Researcher: The target is a bacterial HTH deoR-type domain-containing protein, possibly just one domain of it: MTYHERKEKEKHLLYLIEQKRLCSLEKVANDYECSIRTIKRMLENLRNEGKTIVYCRKSNKYLLEK

The starting binder is a nanobody: QVQLVETGGGLVQPGGSLRLSCTASGFTIDNTMMNWVRQAPGKGLEWLSSISSFDGLPLYADSVKGRFTISRDNAKNTLYLQMNSLQPDDTAVYFCAKGFLYPRYVSGPYWGQGTQVTVSS

Predicted starting complex, target first:
């Protein structure tokens, strides 16, 4: 996976979180053709960029907090 | 062998409708992101719509939102694009594509041969 490809997928991952559509890392990993570990690394990269991403157990979704 | 075959193009009057089909073989469309793109004469590829495998929900480019509807029939392994309110600037070759293309990044080697849509009075 190239650097540009990864950055575009990270932008899409953030979009899914903003739209409250991210619940299964496995299914998203399948769409991105990567491992779940790679998705978790993308989430950490987004957090390091200042995004407060939390998992809500009640809704079973990853959410973006202020 | 992965193959995508687009059908349903043709000549239509402004304001008209067409439904495009994309039949896939060599993979199952419910396991991957599927997309519609188009190429107008003398222009580059334009991403139109995607449908995600994980929730089946669509995304649309602003240029087609409200007029085009992406859907799939997993039993027939077929992707659809319903196009309404067609205008002359919708004239293009329309392609379906497998893989991650949002927001215009093209990855993966697989798209079909395309189907011509011509909107003219």
């Amino acid at each position: 996976m190239t650097y540009h490809e990864r950055k575009e997928k990270e932008k899409h991952l953030l979009y899914l979180i903003e739209q409250k559509r991210l619940c299964s890392l496995e299914k998203v990993a399948n769409d991105y053709e990567c491992s779940i570990r790679t998705i978790k690394r993308m989430l950490e990269n987004l957090r390091n960029e200042g995004k407060t991403i939390v998992y809500c157990r009640k809704s079973n979704k990853y959410l973006l907090e202020k | 062998q992965v193959q995508l075959v687009e059908t349903g193009g043709g000549l239509v009057q402004p304001g008209g409708s067409l439904r495009l089909s994309c039949t896939a073989s060599g993979f199952t469309i419910d396991n991957t992101m599927m997309n519609w793109v188009r190429q107008a004469p003398g222009k580059g590829l334009e991403w139109l719509s995607s449908i995600s495998s994980f929730d089946g929900l669509p995304l649309y480019a602003d240029s087609v939102k409200g007029r085009f509807t992406i859907s799939r029939d997993n039993a027939k392994n077929t992707l659809y694009l319903q196009m309404n309110s067609l205008q002359p600037d919708d004239t293009a070759v329309y392609f379906c594509a497998k893989g991650f293309l949002y927001p215009r990044y093209v990855s993966g080697p697989y798209w079909g041969q395309g189907t011509q849509v011509t909107v003219s009075s």

What is the site like?

Modeller: It is mostly helical. The target offers acidic Glu5, Glu8 and Asp31, basic Lys9, Lys11 and Lys27, and packing surfaces at His4, His12, Tyr15, Leu16, Val28 and Tyr32, with Arg21 and Glu33 in loops. Numbering is sequential along each chain, not by an antibody scheme. All structures and outcomes here are computed, not measured.

Researcher: The starting nanobody has no reliable pose, so its contacts are unknown. Does S53G/F54Y/Y102F, spanning its CDR2 and CDR3 loops, compromise binding?

Modeller: No, it is predicted to match the start, which remains the current lead. The pose stays uncertain.

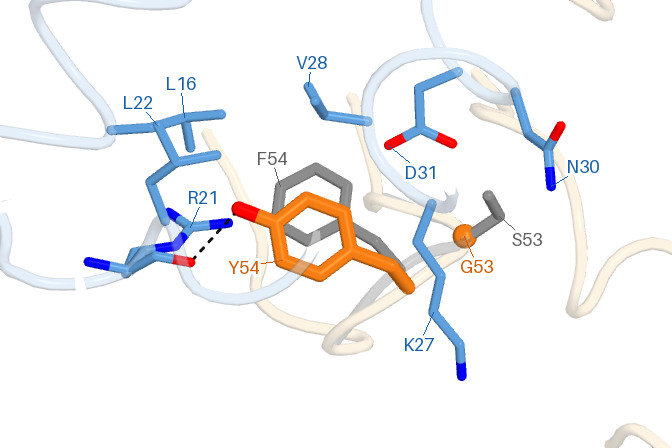
S53G and F54Y (old side chains gray, new orange) with target residues in blue, including Arg21, Lys27 and Asp31. These views use one predicted model apiece and draw its polar contacts as dashes; only those that persist from model to model count as bonds in the text.

Researcher: Before I order Y102F alone, does it hurt binding?

Modeller: No, removing that hydroxyl is essentially neutral in this prediction, still without a settled pose.

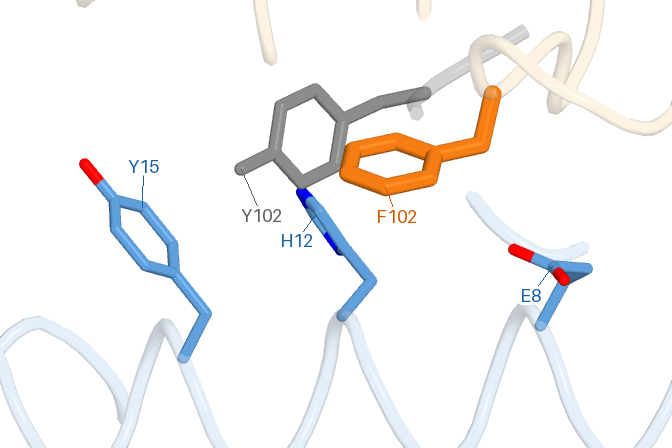
Y102F with target Glu8, His12 and Tyr15.

Researcher: Is F100Q, in CDR3, worth pursuing?

Modeller: No, it is predicted to bind worse. The aromatic ring may matter, but there are no dependable contacts to show why.

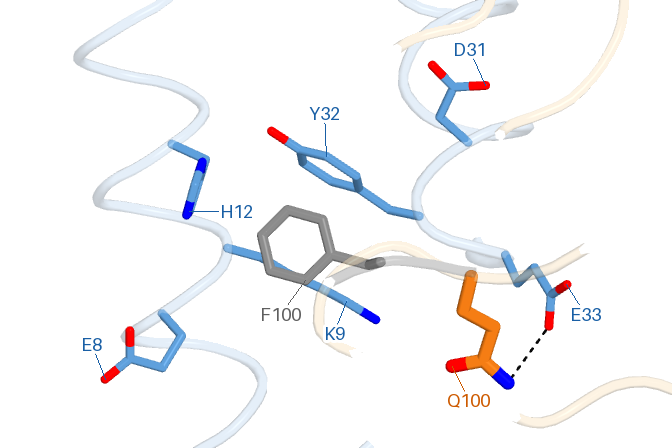
F100Q with target Glu8, Lys9, His12 and Tyr32.

Researcher: Is N31D, adding a negative charge to CDR1, favourable?

Modeller: Neither favourable nor harmful, as modelled. The binder's placement is still unresolved.

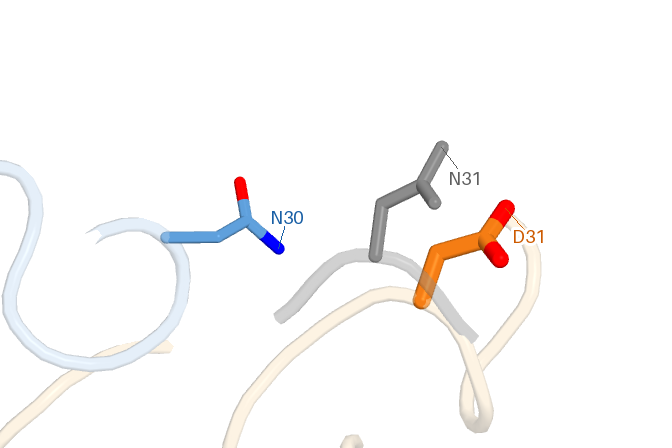
N31D with target Asn30.

Researcher: What's the binding outcome of S107P, in CDR3?

Modeller: No meaningful predicted shift. Proline restricts the backbone, but no clear pose emerges.

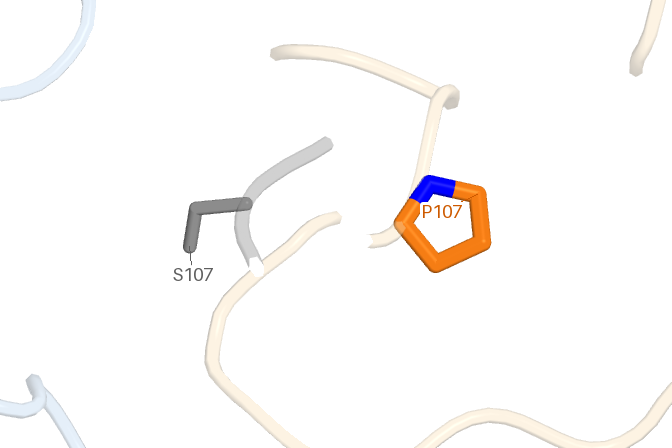
S107P, with the old binder laid onto the new pose and no target residue close enough to draw.

Researcher: Does L57W/K98Y/F100T, across CDR2 and CDR3, compromise binding?

Modeller: Yes, it is predicted to. With three mutations and no trustworthy pose, none can be singled out.

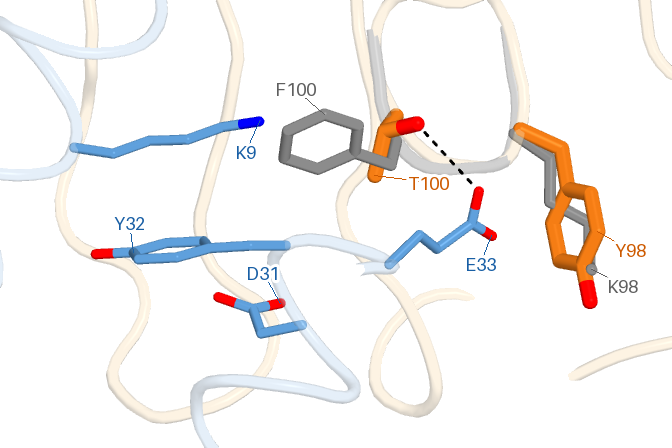
K98Y and F100T with target Lys9, Tyr32 and Glu33, the old binder laid onto the new pose.

Researcher: Before I order S53G/F54Y/P109S, combining the CDR2 pair with a CDR3 mutation, does it hurt binding?

Modeller: No, it helps in the prediction and becomes the current lead, with a defined pose. The binder's Gly53 backbone hydrogen-bonds to target Asp31, while its Tyr54 hydrogen-bonds to the target's Arg21 backbone and rests against Lys27 and Val28. Ser109 makes no steady contact, yet the same pair gives no gain alongside Y102F, so replacing the proline may help indirectly, through CDR3's shape.

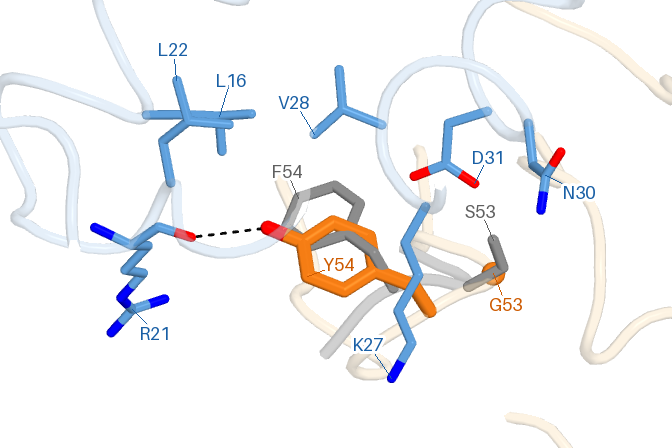
S53G and F54Y with target Arg21, Lys27, Val28 and Asp31.

Researcher: In that lead, CDR3's Lys98 forms a salt bridge with target Glu33. Is K98H worth pursuing?

Modeller: No, predicted binding is worse, and the pose becomes uncertain. Histidine is shorter and mostly uncharged, so it probably cannot replace that pairing.

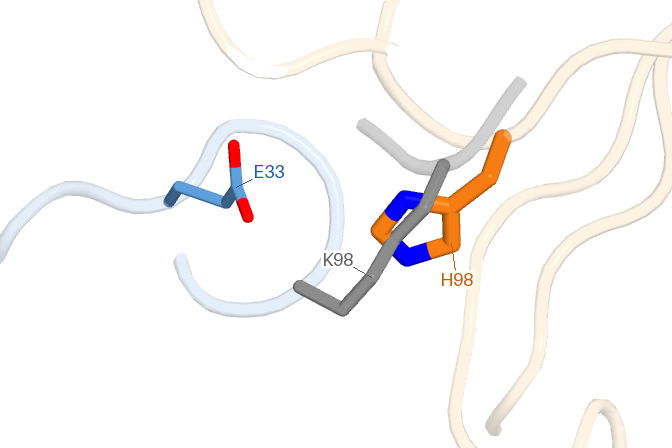
K98H with target Glu33.

Researcher: Binder Phe100 nestles among target Glu8, Lys9, His12 and Tyr32. Is F100D favourable?

Modeller: No, it is modelled as unfavourable, with no reliable pose. Together with F100Q, this suggests the patch prefers a large nonpolar ring to a polar side chain.

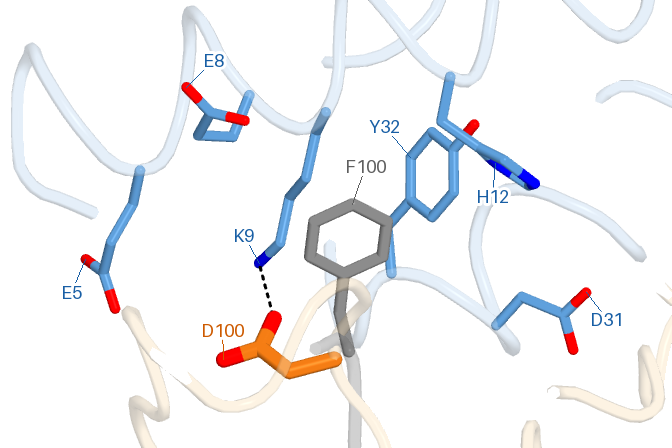
F100D with target Glu8, Lys9, His12 and Tyr32.

Researcher: CDR2's Leu59 contacts target Tyr15, while binder Lys98 and Tyr102 meet target Glu33 and His12, respectively. What's the outcome of L59F/K98N/Y102D?

Modeller: A reduction in predicted binding, and the pose is unresolved. Losing the lysine's charge, losing the tyrosine's ring or crowding position 59 could each contribute.

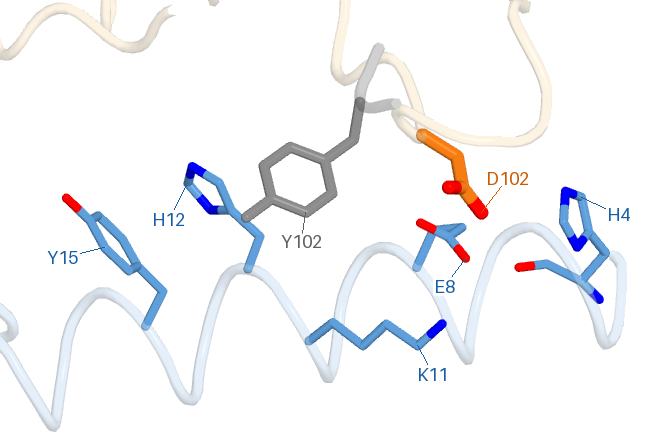
Y102D with target Glu8, Lys11 and His12, the variant laid onto the earlier design's pose.

Researcher: K98H/F100L/Y102R replaces that same salt-bridging lysine and both rings touching target His12. Does it compromise binding?

Modeller: Yes, severely, by prediction, leaving no credible pose. Removing several CDR3 contacts together is the likely cause, though their shares can't be separated.

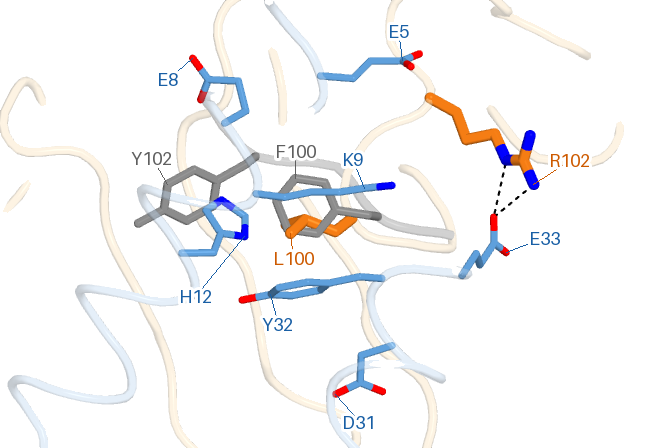
F100L and Y102R with target Glu8, Lys9, His12 and Tyr32.

Researcher: Before I order L59I, changing the leucine against target Tyr15, does it hurt binding?

Modeller: No, it is predicted to help, and joins the current lead. Ile59 still lies against Tyr15, so the contacts don't explain the gain. Branching nearer the backbone may fit this surface better.

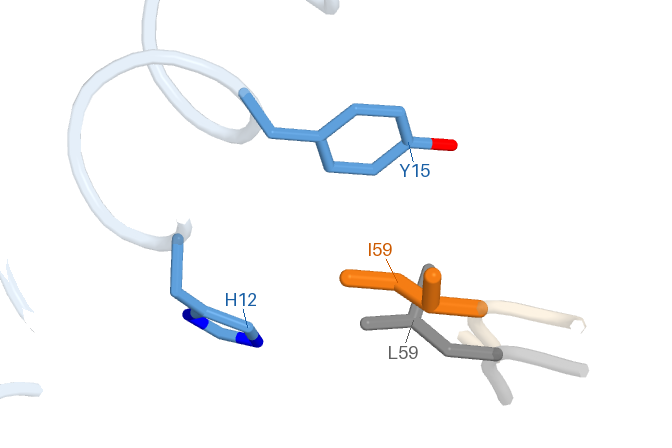
L59I with target His12 and Tyr15.

Researcher: CDR3's Tyr105 lies along target His4, Glu5 and Glu8, hydrogen-bonding to Glu5. Is Y105F worth pursuing?

Modeller: No, it is expected to bind worse, and the pose loses definition. Phenylalanine keeps the ring but lacks the hydroxyl, suggesting that the hydrogen bond helps anchor the loop.

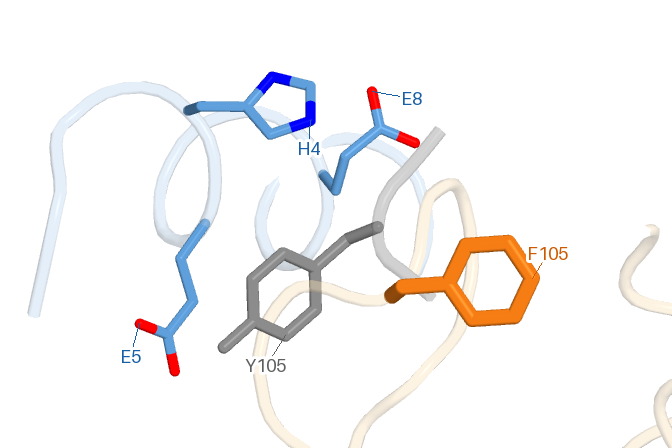
Y105F with target His4, Glu5 and Glu8, the variant laid onto the earlier design's pose.

Researcher: CDR3's Pro103 only grazes target Glu8. Is P103R favourable?

Modeller: Yes, strongly so in the prediction, and it enters the current lead. Arg103 forms a salt bridge with Glu8 and leans against target Lys11, despite their like charges. Elsewhere, the binder loses Met33's backbone hydrogen bond to target Asp31, Lys98's bridge to Glu33 and Arg104's packing against Glu8. The new contacts apparently outweigh those costs.

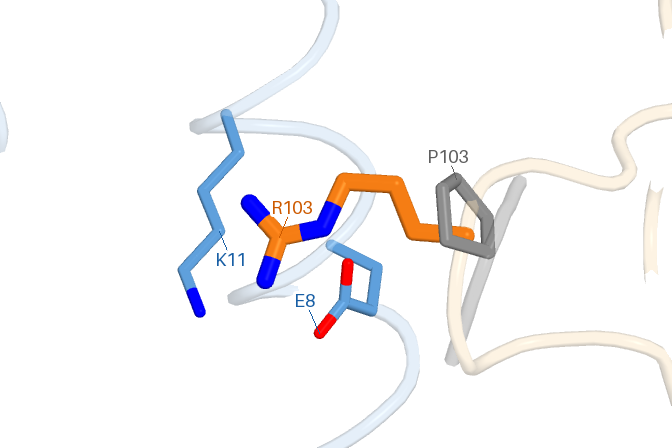
P103R with target Glu8 and Lys11.

Researcher: Now CDR1's Thr32 brushes target Asp31, binder Tyr102 sits against target Lys11 and His12, and Tyr105 keeps its bond to target Glu5. What's the outcome of T32Y/Y102F/Y105F?

Modeller: A large predicted reduction. Binder Tyr32 only skims target Asn30, Asp31 and Glu33, Phe102 hardly reaches target Glu8, and Phe105 has no steady contact. Lys98 regains its salt bridge, but Arg103 loses its own. The missing hydroxyls may unsettle CDR3, though this trial isolates neither.

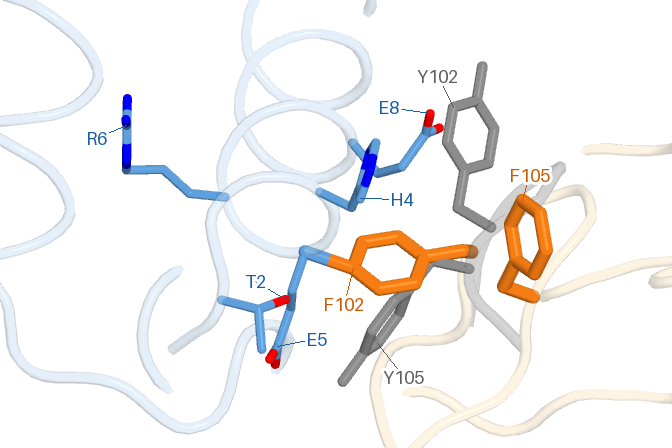
Y102F and Y105F with target His4, Glu5 and Glu8, the old binder laid onto the new pose.

Researcher: Does Y102F alone, at that contact with target Lys11 and His12, compromise binding relative to the current lead?

Modeller: Yes, predicted binding is far worse. Phe102 keeps both contacts, but Arg103 loses its bridge to target Glu8 and Tyr54 its packing against target Asp31, while Lys98's bridge returns. The hydroxyl may support the lead's arrangement indirectly, although its own contacts don't show how. That would fit the mutation's neutrality in the start, which has neither Arg103 nor a settled pose.

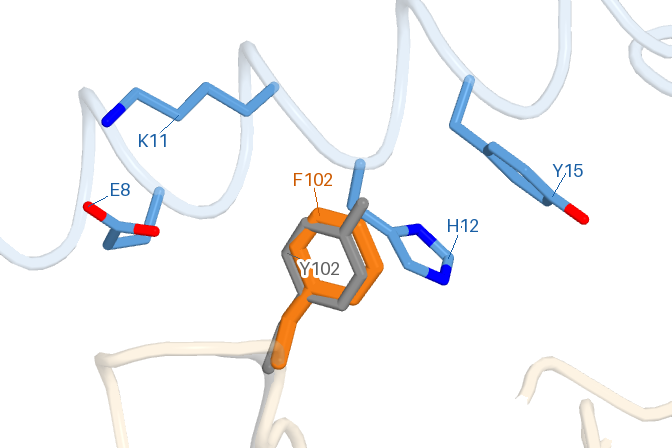
Y102F with target Glu8, Lys11, His12 and Tyr15.

Researcher: CDR3's Arg104 lightly touches target His4 and Glu8. Before I order R104G, does it hurt binding?

Modeller: No, it is computed as essentially neutral, so the current lead stands. Gly104 has the same faint contacts, suggesting the arginine adds little. Binder Tyr54 loses its packing with target Asp31 at no evident cost.

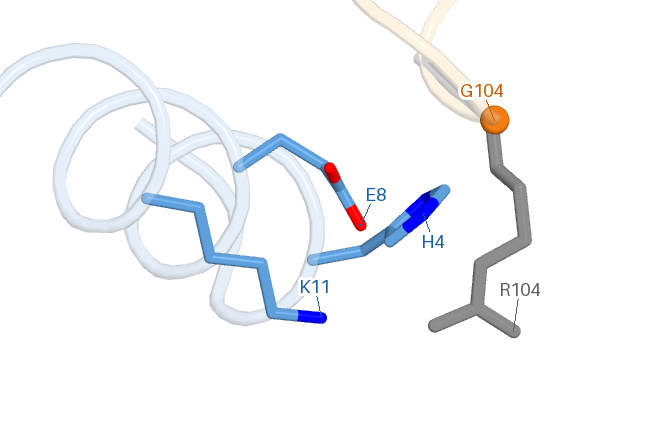
R104G with target His4, Glu8 and Lys11.

Researcher: Is T32Y alone worth pursuing, where the threonine just reaches target Asp31?

Modeller: Not for binding, which is predicted to be about unchanged. The new tyrosine only grazes target Asp31 and Glu33. Lys98's bridge returns while Tyr54 loses packing against target Leu16, Val28 and Asp31, changes that may cancel out.

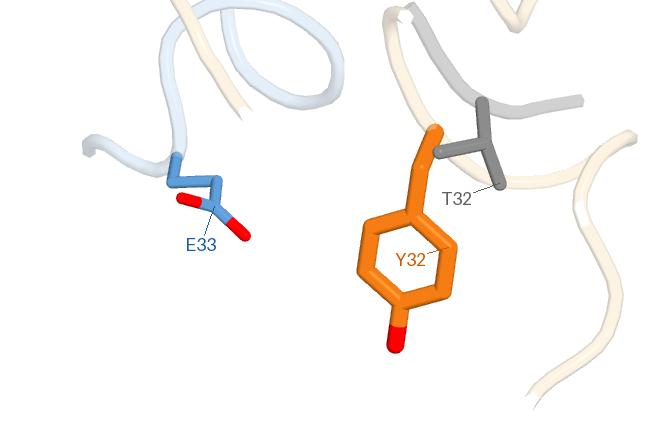
T32Y with target Glu33.

Researcher: What's the binding outcome of Y102R, replacing the ring against target Lys11 and His12?

Modeller: A large predicted reduction, with no dependable pose. Arginine probably sacrifices ring packing while adding positive charge near target Lys11 and the binder's own Arg103.

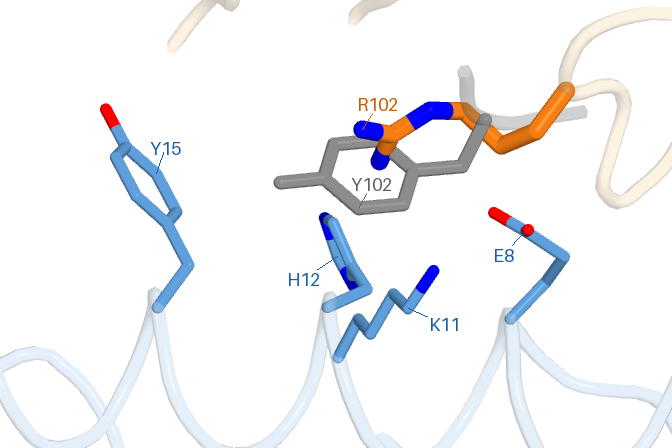
Y102R with target Glu8, Lys11, His12 and Tyr15.

Researcher: Which design is best overall?

Modeller: The one carrying S53G/F54Y/L59I/P103R/P109S. It is predicted to bind far better than the start, with moderate confidence in its interface: QVQLVETGGGLVQPGGSLRLSCTASGFTIDNTMMNWVRQAPGKGLEWLSSISGYDGLPIYADSVKGRFTISRDNAKNTLYLQMNSLQPDDTAVYFCAKGFLYRRYVSGSYWGQGTQVTVSS

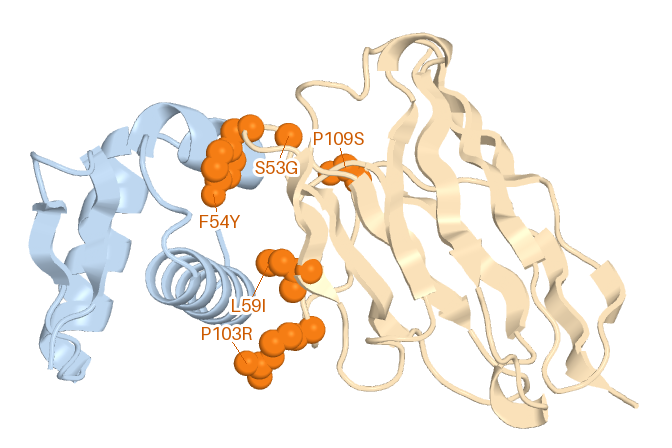
The whole final complex, target pale blue and binder pale orange, with side chains that differ from the start as orange spheres.

Researcher: So what does this target want from a binder?

Modeller: The predictions favour a CDR3 that combines aromatic rings with partners for the target's glutamates. That means Phe100 against target Glu8, Lys9, His12 and Tyr32, Tyr102 against target Lys11 and His12, Arg103 paired with target Glu8, and Tyr105 hydrogen-bonded to target Glu5.

In CDR2, they favour isoleucine at 59 against target His12 and Tyr15. Gly53 bonds through its backbone to target Asp31, and Tyr54 covers target Leu16, Lys27, Val28 and Asp31, though neither mutation is tested alone. Target Arg21 is held by a salt bridge from binder Asp55 and backbone hydrogen bonds from Leu57 and Pro58, while CDR1's Met33 packs against target His12 and Asp31.

Binder positions 32 and 104 tolerate the single mutations tried, and the best design does without Lys98's salt bridge, though every variant replacing that lysine fares worse. The predictions argue against polar replacements at 100, charged residues at 102, and removing the hydroxyl from Tyr102 or Tyr105 once the interface has formed.